The target is a CheW-like domain-containing protein from Vagococcus.

Target sequence: MQIIVFTKNEKYYGIKTENVGEIIKSTQFYHVPQGPQWVEGLINLRGTIVTLVNFAKFIGAADSEEHRNIIIITNKEEKLGILVEGIVGVYTINSADIQQLEQVKSIEGLIQIDDKATNIINIMTLFSENEGSI

Starting minibinder: MTLEERREKLTKKEGYKFDENGIALYFDEEGNLVLELPIEKDNKQNLRELKRLEKLGALEFIKKEEIEDNYIFFYKV

Predicted structure:
């Protein structure tokens, strides 16, 4: 499987490239200070309104204020942007090498990539209507 | 009025900030910070997204107007 690896608060995360529509450099966006803390704001991406999500706050991880990139995640007709610290690269991995983590929502497991523990995320949980979803 | 005429009027508002897609942020006469968004009437994806943001409490609906083929949504932020 192919994943993109990014950083947030000096931790490494991976998501399947099949769920990634595009990656852009962070740009000015319209802040929405009301509502859930994990909603940062919105952008107009070539005519489509895309909600920007603070990834760390959404998964309950430690946050950082540095946002160099926005990863546009797609699910059929829906789009969301996640604010990430930076992009590390694209890697091909064997799913059999992922070590399952118990009782951690949205985290499928852990894999070592270049001696860095990388948290593999089921990013589709962002589109759930449950608590902590958009 | 046309969308271009609306954009021209927006340049005169206090605190005005405007992007190339017609989204504007400004202070109204009551001092509220207003987010104004022109959305094509047949753009179901954008209409659904705005409704979702309203339900989350991230946008506070003020009114909706119509100009040409667009709704103009007004939110207090």
């Amino acid at each position: 499987m192919q994943i993109i690896v990014f950083t947030k608060n000096e931790k490494y995360y991976g998501i399947k490239t099949e769920n990634v529509g595009e990656i852009i450099k962070s740009t000015q966006f319209y802040h929405v200070p009301q509502g859930p803390q994990w909603v940062e704001g919105l952008i107009n991406l070539r005519g489509t309104i895309v909600t920007l999500v603070n990834f760390a706050k959404f998964i309950g991880a430690a946050d950082s204020e540095e946002h160099r990139n926005i990863i546009i995640i797609t699910n059929k007709e829906e789009k969301l942007g996640i604010l990430v610290e930076g992009i590390v690269g694209v890697y091909t991995i064997n799913s059999a090498d992922i070590q399952q983590l118990e009782q951690v929502k949205s985290i499928e497991g852990l894999i070592q990539i270049d001696d860095k523990a990388t948290n593999i995320i089921n990013i589709m949980t962002l589109f759930s209507e449950n608590e902590g979803s958009i | 009025m046309t969308l271009e005429e609306r954009r021209e009027k927006l340049t005169k508002k206090e605190g005005y900030k405007f992007d190339e897609n017609g989204i504007a942020l400004y202070f109204d006469e009551e001092g509220n910070l207003v987010l104004e968004l022109p959305i094509e009437k047949d753009n179901k994806q954008n209409l659904r997204e705005l409704k979702r943001l309203e339900k989350l409490g991230a946008l506070e609906f003020i009114k909706k107007e119509e100009i040409e083929d667009n709704y103009i949504f007004f939110y207090k932020v």

Every structure here is a computed model of target and binder together, and every binding outcome is a prediction, not a measurement.

## Variant 1

Q: What does D19M+R48K+E49D+L53D do? The binder's D19 hydrogen-bonds to target Y30. On its second helix, R48 grazes target E77, E49 contacts target I49 and T51, and L53 rests against T51.

A: Computed binding goes down sharply, and the model cannot place the binder reliably. Lost hydrogen bonding or a charge in place of leucine could be responsible.

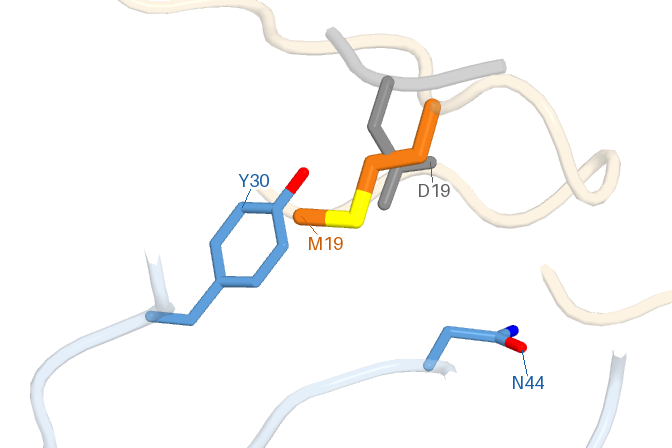
D19M near target Y30 and N44, overlaid on the earlier pose, with the old side chain gray, the new one orange and target residues blue. Dashes in these pictures mark polar contacts in a single prediction; the description keeps to bonds found in a majority of the models.

## Variant 2

Q: How does Q45R fare? This second-helix glutamine hydrogen-bonds to the backbone of target E77.

A: It is expected to enhance affinity and enters the working design. R45 lies against target T48 and hydrogen-bonds to the backbone of target I49, so its greater reach probably helps it engage that strand.

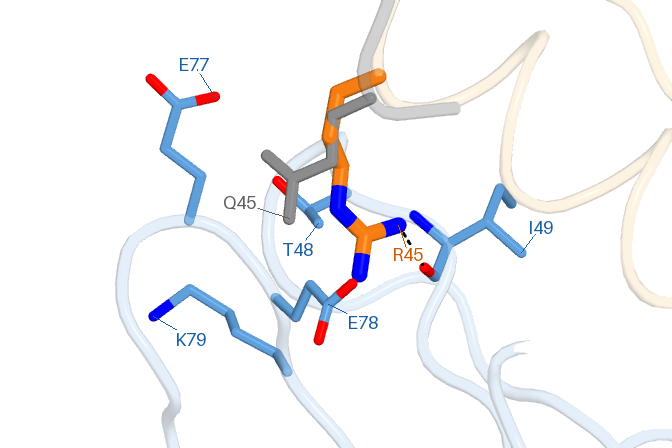
Q45R with target T48, I49 and E77.

## Variant 3

Q: What about F18I+I23G+N46L+E49L? In the binder's loop, F18 brushes target Y30 while I23 packs against it. On the second helix, N46 hydrogen-bonds to the target backbone at G47 and I49, and E49 to target T51.

A: This variant is predicted to bind far worse, with no dependable placement. Leucine side chains cannot make those hydrogen bonds, which likely contributes.

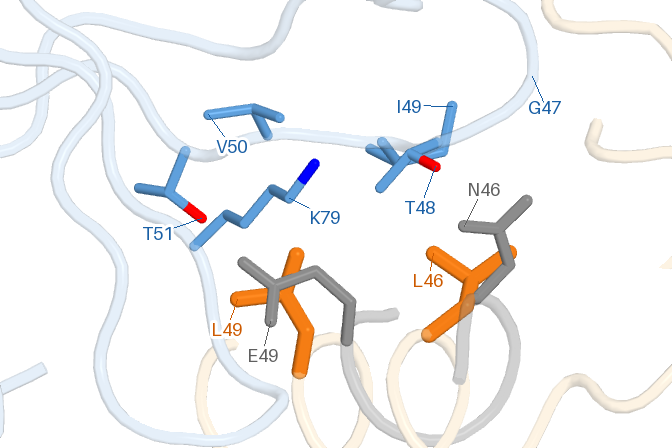
E49L and N46L with target G47, I49 and T51.

## Variant 4

Q: What follows from E49Q, which neutralizes the glutamate touching target I49 and hydrogen-bonding to target T51?

A: Computed binding goes down. Q49 keeps a hydrogen bond to T51 but loses the packing on I49, while binder R45 gains a bond to the backbone of target E77. Glutamate's charge or exact fit seems to matter.

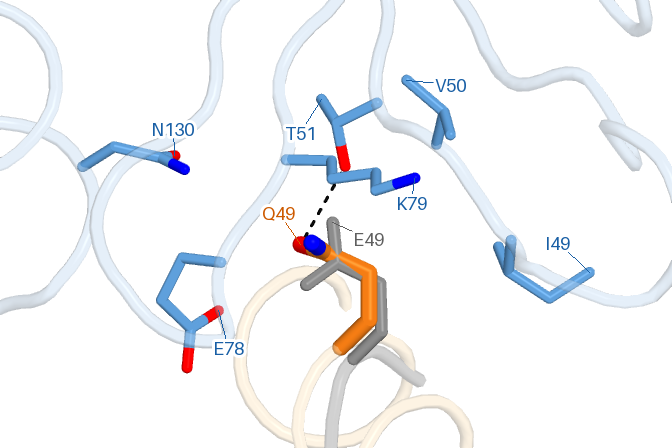
E49Q with target I49, T51 and K79.

## Variant 5

Q: How does the binder respond to L3E+F18I+R52Y+L56R? L3, in the first helix, has no lasting target contact, and F18 skims target Y30. On the second helix, R52 meets target N130 and E131, and L56 meets target P36.

A: The set is expected to reduce affinity greatly, and no convincing complex emerges. Arginine may be a poor partner for the nonpolar proline ring, though that change is not isolated.

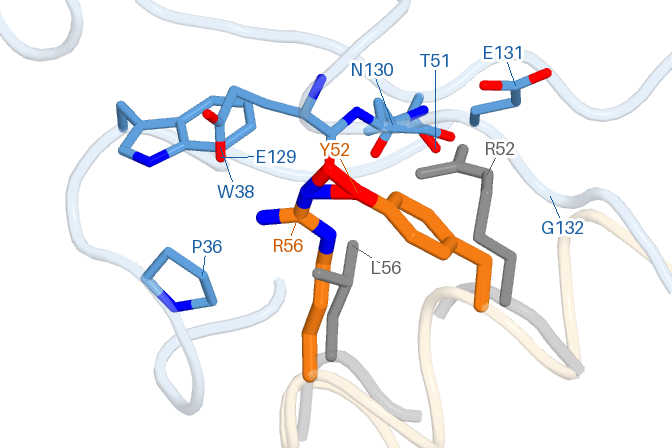
L56R and R52Y with target P36, N130 and E131.

## Variant 6

Q: Does N70S matter? N70 sits on the binder's fourth strand, without consistent target contact.

A: Computed binding stays about level, and the working design keeps N70. Serine makes no lasting contact either, which probably explains why.

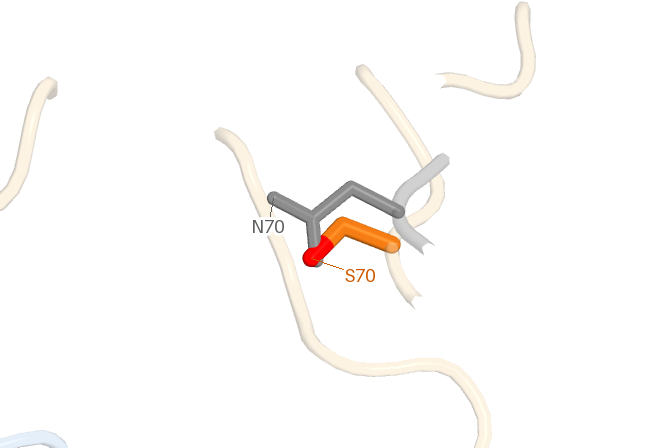
N70S, with no target residue near enough to draw.

## Variant 7

Q: What happens with I23N+G57L? Both are binder loop residues: I23 packs against target Y30, and G57 shares a backbone hydrogen bond with target G35.

A: The pair is predicted to bind much worse, leaving its position uncertain. Leucine may crowd the close backbone approach that glycine allows, and asparagine may suit the aromatic ring poorly.

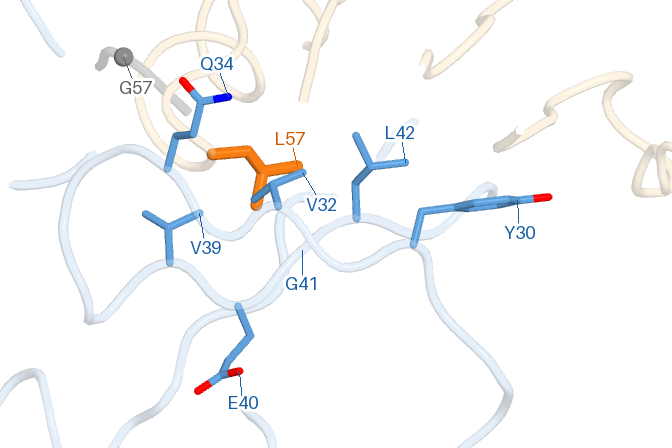
G57L overlaid on the earlier pose, near target V32, Q34 and V39.

## Variant 8

Q: Where does E49Y+R52E+L53F+V77E lead? Binder E49 and L53 both touch target T51, R52 touches target N130 and E131, and the terminal V77 grazes target P33 and Q34.

A: Computed binding falls steeply, with no trustworthy arrangement to inspect. Two aromatic rings may overfill the space around T51, and E52 could repel target E131.

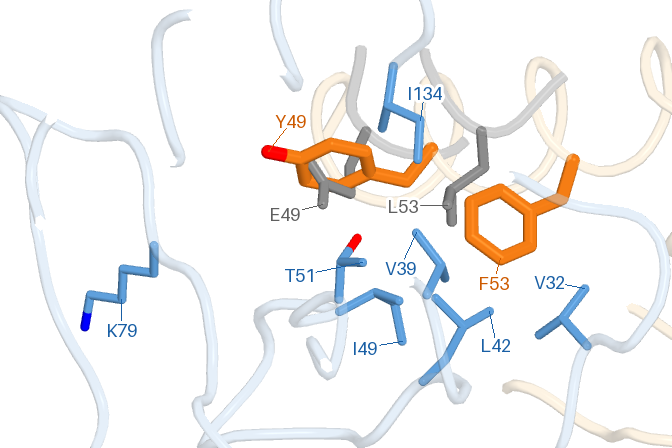
E49Y and L53F with target L42, I49 and T51.

## Variant 9

Q: What is the effect of N46Y+L53Y? Binder N46 bonds to the target backbone at G47 and I49, while L53 leans on target T51.

A: The changes are expected to reduce affinity severely. The model finds no clear fit, perhaps because tyrosines are too bulky where helix meets strand.

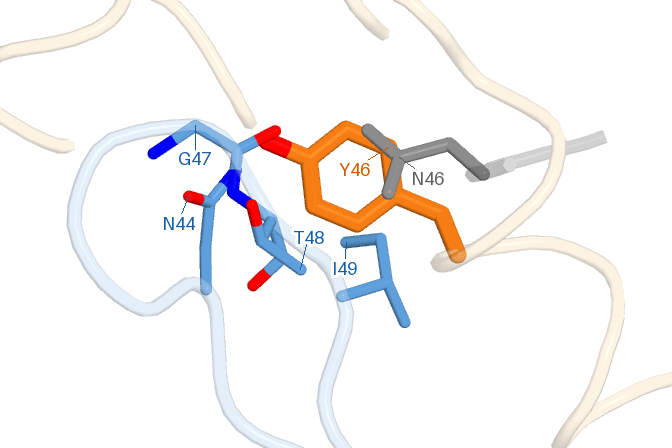
N46Y overlaid on the earlier pose, beside target G47, T48 and I49.

## Variant 10

Q: And N46Y+R52L? This replaces the same backbone-bonding asparagine, plus the arginine against target N130 and E131.

A: It is predicted to bind far worse, again without a reliable complex. The shared N46Y is a suspect, although R52L may contribute.

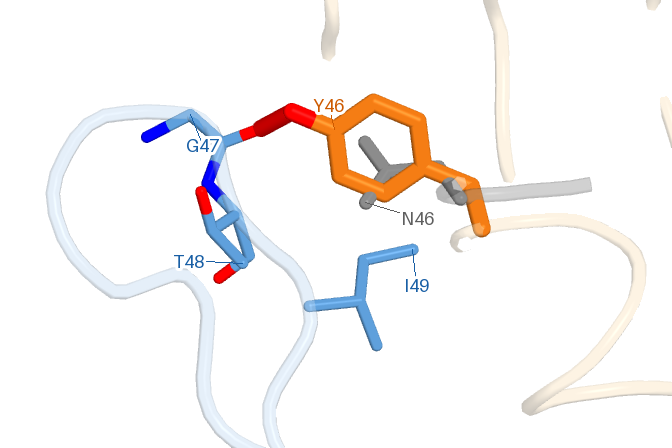
N46Y with target G47, T48 and I49.

## Variant 11

Q: What does N46L do alone? Besides its hydrogen bonds, binder N46 packs against target T48 and I49.

A: Computed binding drops heavily, and the binder has no settled placement. Leucine is similar in size to asparagine, so the missing polar amide is the likely cause.

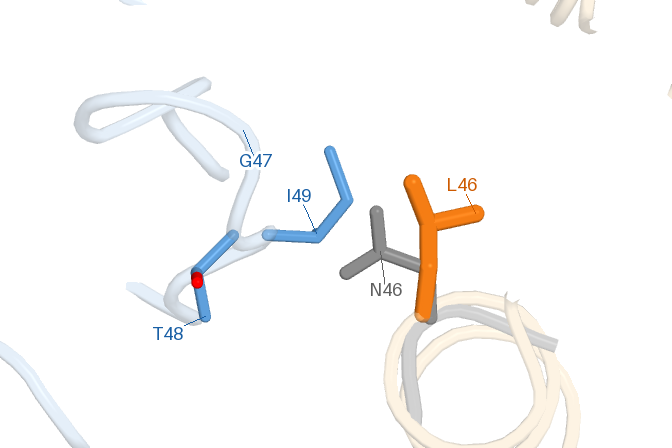
N46L with target G47, T48 and I49.

## Variant 12

Q: How does F18K+N21T+L35D+L59F turn out? In binder loops, F18 brushes target Y30, N21 touches target N44, and L59 skims target V32 and L42. L35, on the second strand, presses on Y30.

A: A large reduction in affinity is expected, and the docking is uncertain. Putting charges around Y30 may spoil its nonpolar surroundings or destabilize the binder's fold.

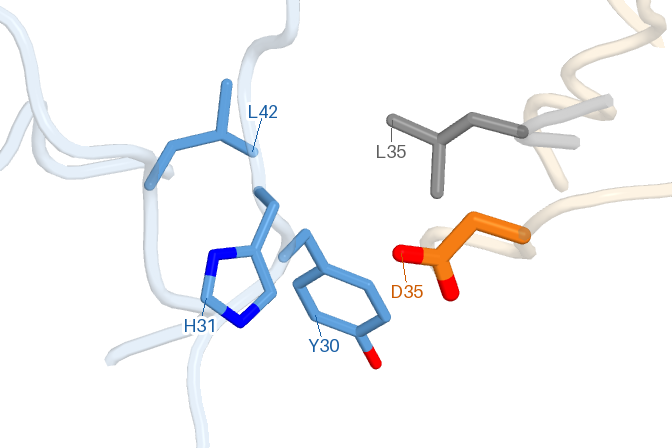
L35D with target Y30, H31 and L42.

## Variant 13

Q: What comes of I23G+R45Y? Binder I23 contacts target Y30, and R45 contacts target T48 and I49.

A: Computed binding goes up, making this the working design. Y45 packs against target T48 and E78 and hydrogen-bonds to the backbone of target K79. G23 hardly reaches Y30, but binder L37 now does, and L59 settles against target L42. That repacking may contribute.

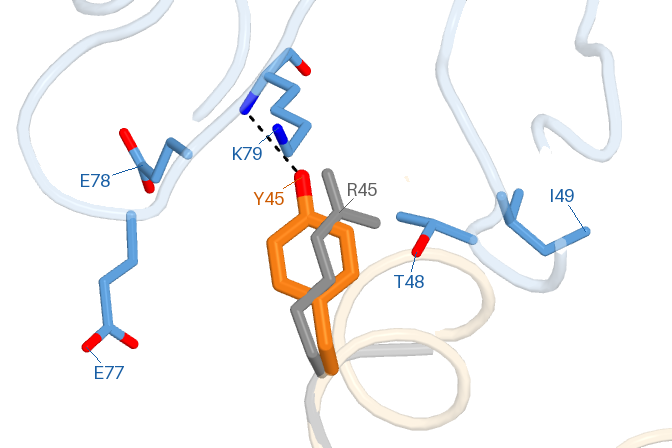
R45Y with target T48, E78 and K79.

## Variant 14

Q: What if Y45R restores arginine in place of the tyrosine touching target T48, E78 and K79?

A: It is predicted to bind about equally well, so Y45 stays. R45 bonds to the target backbone at I49, E77 and K79, while packing on target V32 and L42 is lost, possibly an even trade. The tie suggests that I23G drove the previous gain.

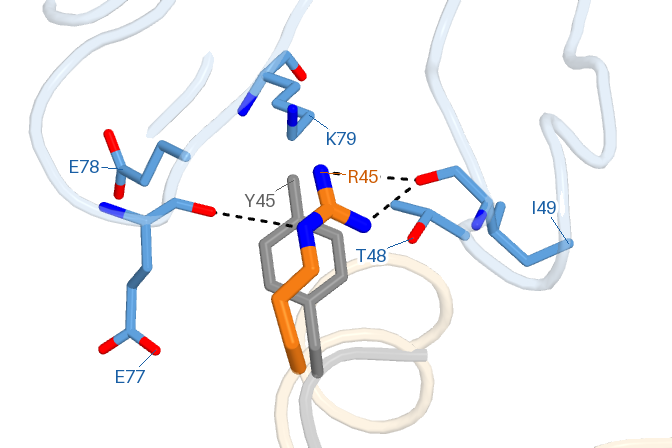
Y45R with target I49, E77 and K79.

## Variant 15

Q: How about E4K+N21Y+G23I+Y45R? E4, on the first helix, has no lasting contact. N21 touches target N44, G23 grazes target Y30, and Y45 meets target T48, E78 and K79.

A: The combination is expected to enhance affinity and becomes the working design. Y21 packs against target N44 and R46 and bonds to the latter's backbone. Binder I23 and L25 meet Y30, R45 bonds to the target backbone as in variant 14, and K4 stays unengaged. Binder L37, R52 and L59 lose packing on target Y30, N130 and L42, respectively. Y21's broader contact plausibly helps, but is not tested alone.

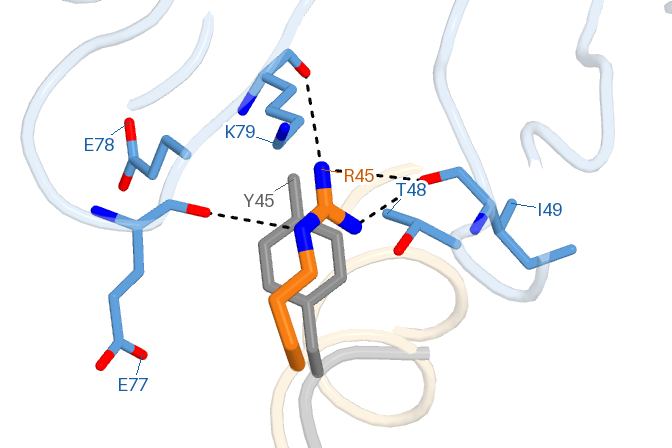
Y45R with target T48, I49, E77 and K79.

## Variant 16

Q: What results from N46V+R52F+K55D+V77Y? Binder N46 bonds to target G47 and I49, and R52 now forms a salt bridge with target E78. K55 brushes target S133 and I134, and V77 the target loop around P33.

A: Computed binding goes far down, with no credible placement. Losing both the amide and the salt bridge is a likely explanation.

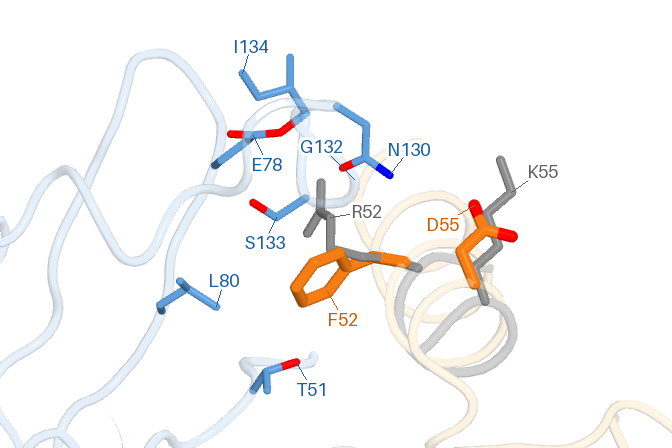
R52F and K55D with target E78, S133 and I134.

## Variant 17

Q: What does N46W do in place of the asparagine bonded to target G47 and I49?

A: It is predicted to bind much worse. W46 touches both residues but keeps only the backbone bond to G47. Binder D19 switches its hydrogen bond from target Y30 to N44, Y21 loses contacts and L25 gains some, suggesting that the bulky ring shifts the interface.

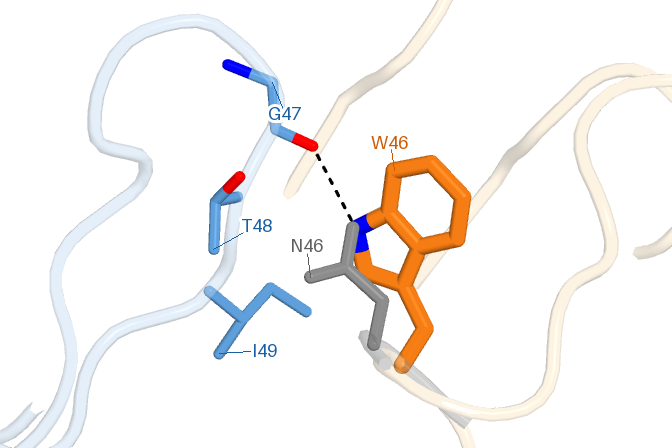
N46W with target G47, T48 and I49.

## The best design

Variant 15 is the overall best. It differs from the start by E4K+N21Y+Q45R and is predicted to bind far better, with a confidently modelled interface.

Final sequence: MTLKERREKLTKKEGYKFDEYGIALYFDEEGNLVLELPIEKDNKRNLRELKRLEKLGALEFIKKEEIEDNYIFFYKV

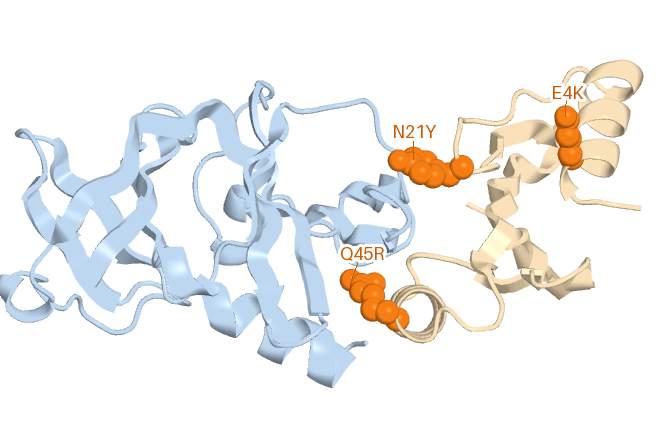
The final complex, with the target pale blue, the binder pale orange and side chains that differ from the start as orange spheres.

## What this target wants

The predictions favor a helix that hydrogen-bonds along target G47 to T51. Asparagine at binder position 46 is the clearest preference: every variant replacing it is predicted to bind far worse. Glutamate is favored over glutamine at binder position 49. At 45, arginine outperforms glutamine, and tyrosine does comparably to arginine alongside G23.

Around target Y30, the best model uses a hydrogen bond from binder D19 and nonpolar packing from I23, L25 and L35, though glycine also works at 23. Binder Y21 covers target N44 and R46, while R48 and R52 pair with target E77 and E78.

Above all, the predictions argue against nonpolar or bulky replacements for binder N46. They also favor keeping binder L35, L53 and L56 as leucines and G57 as glycine, although charge or extra bulk at those positions appears only alongside other changes.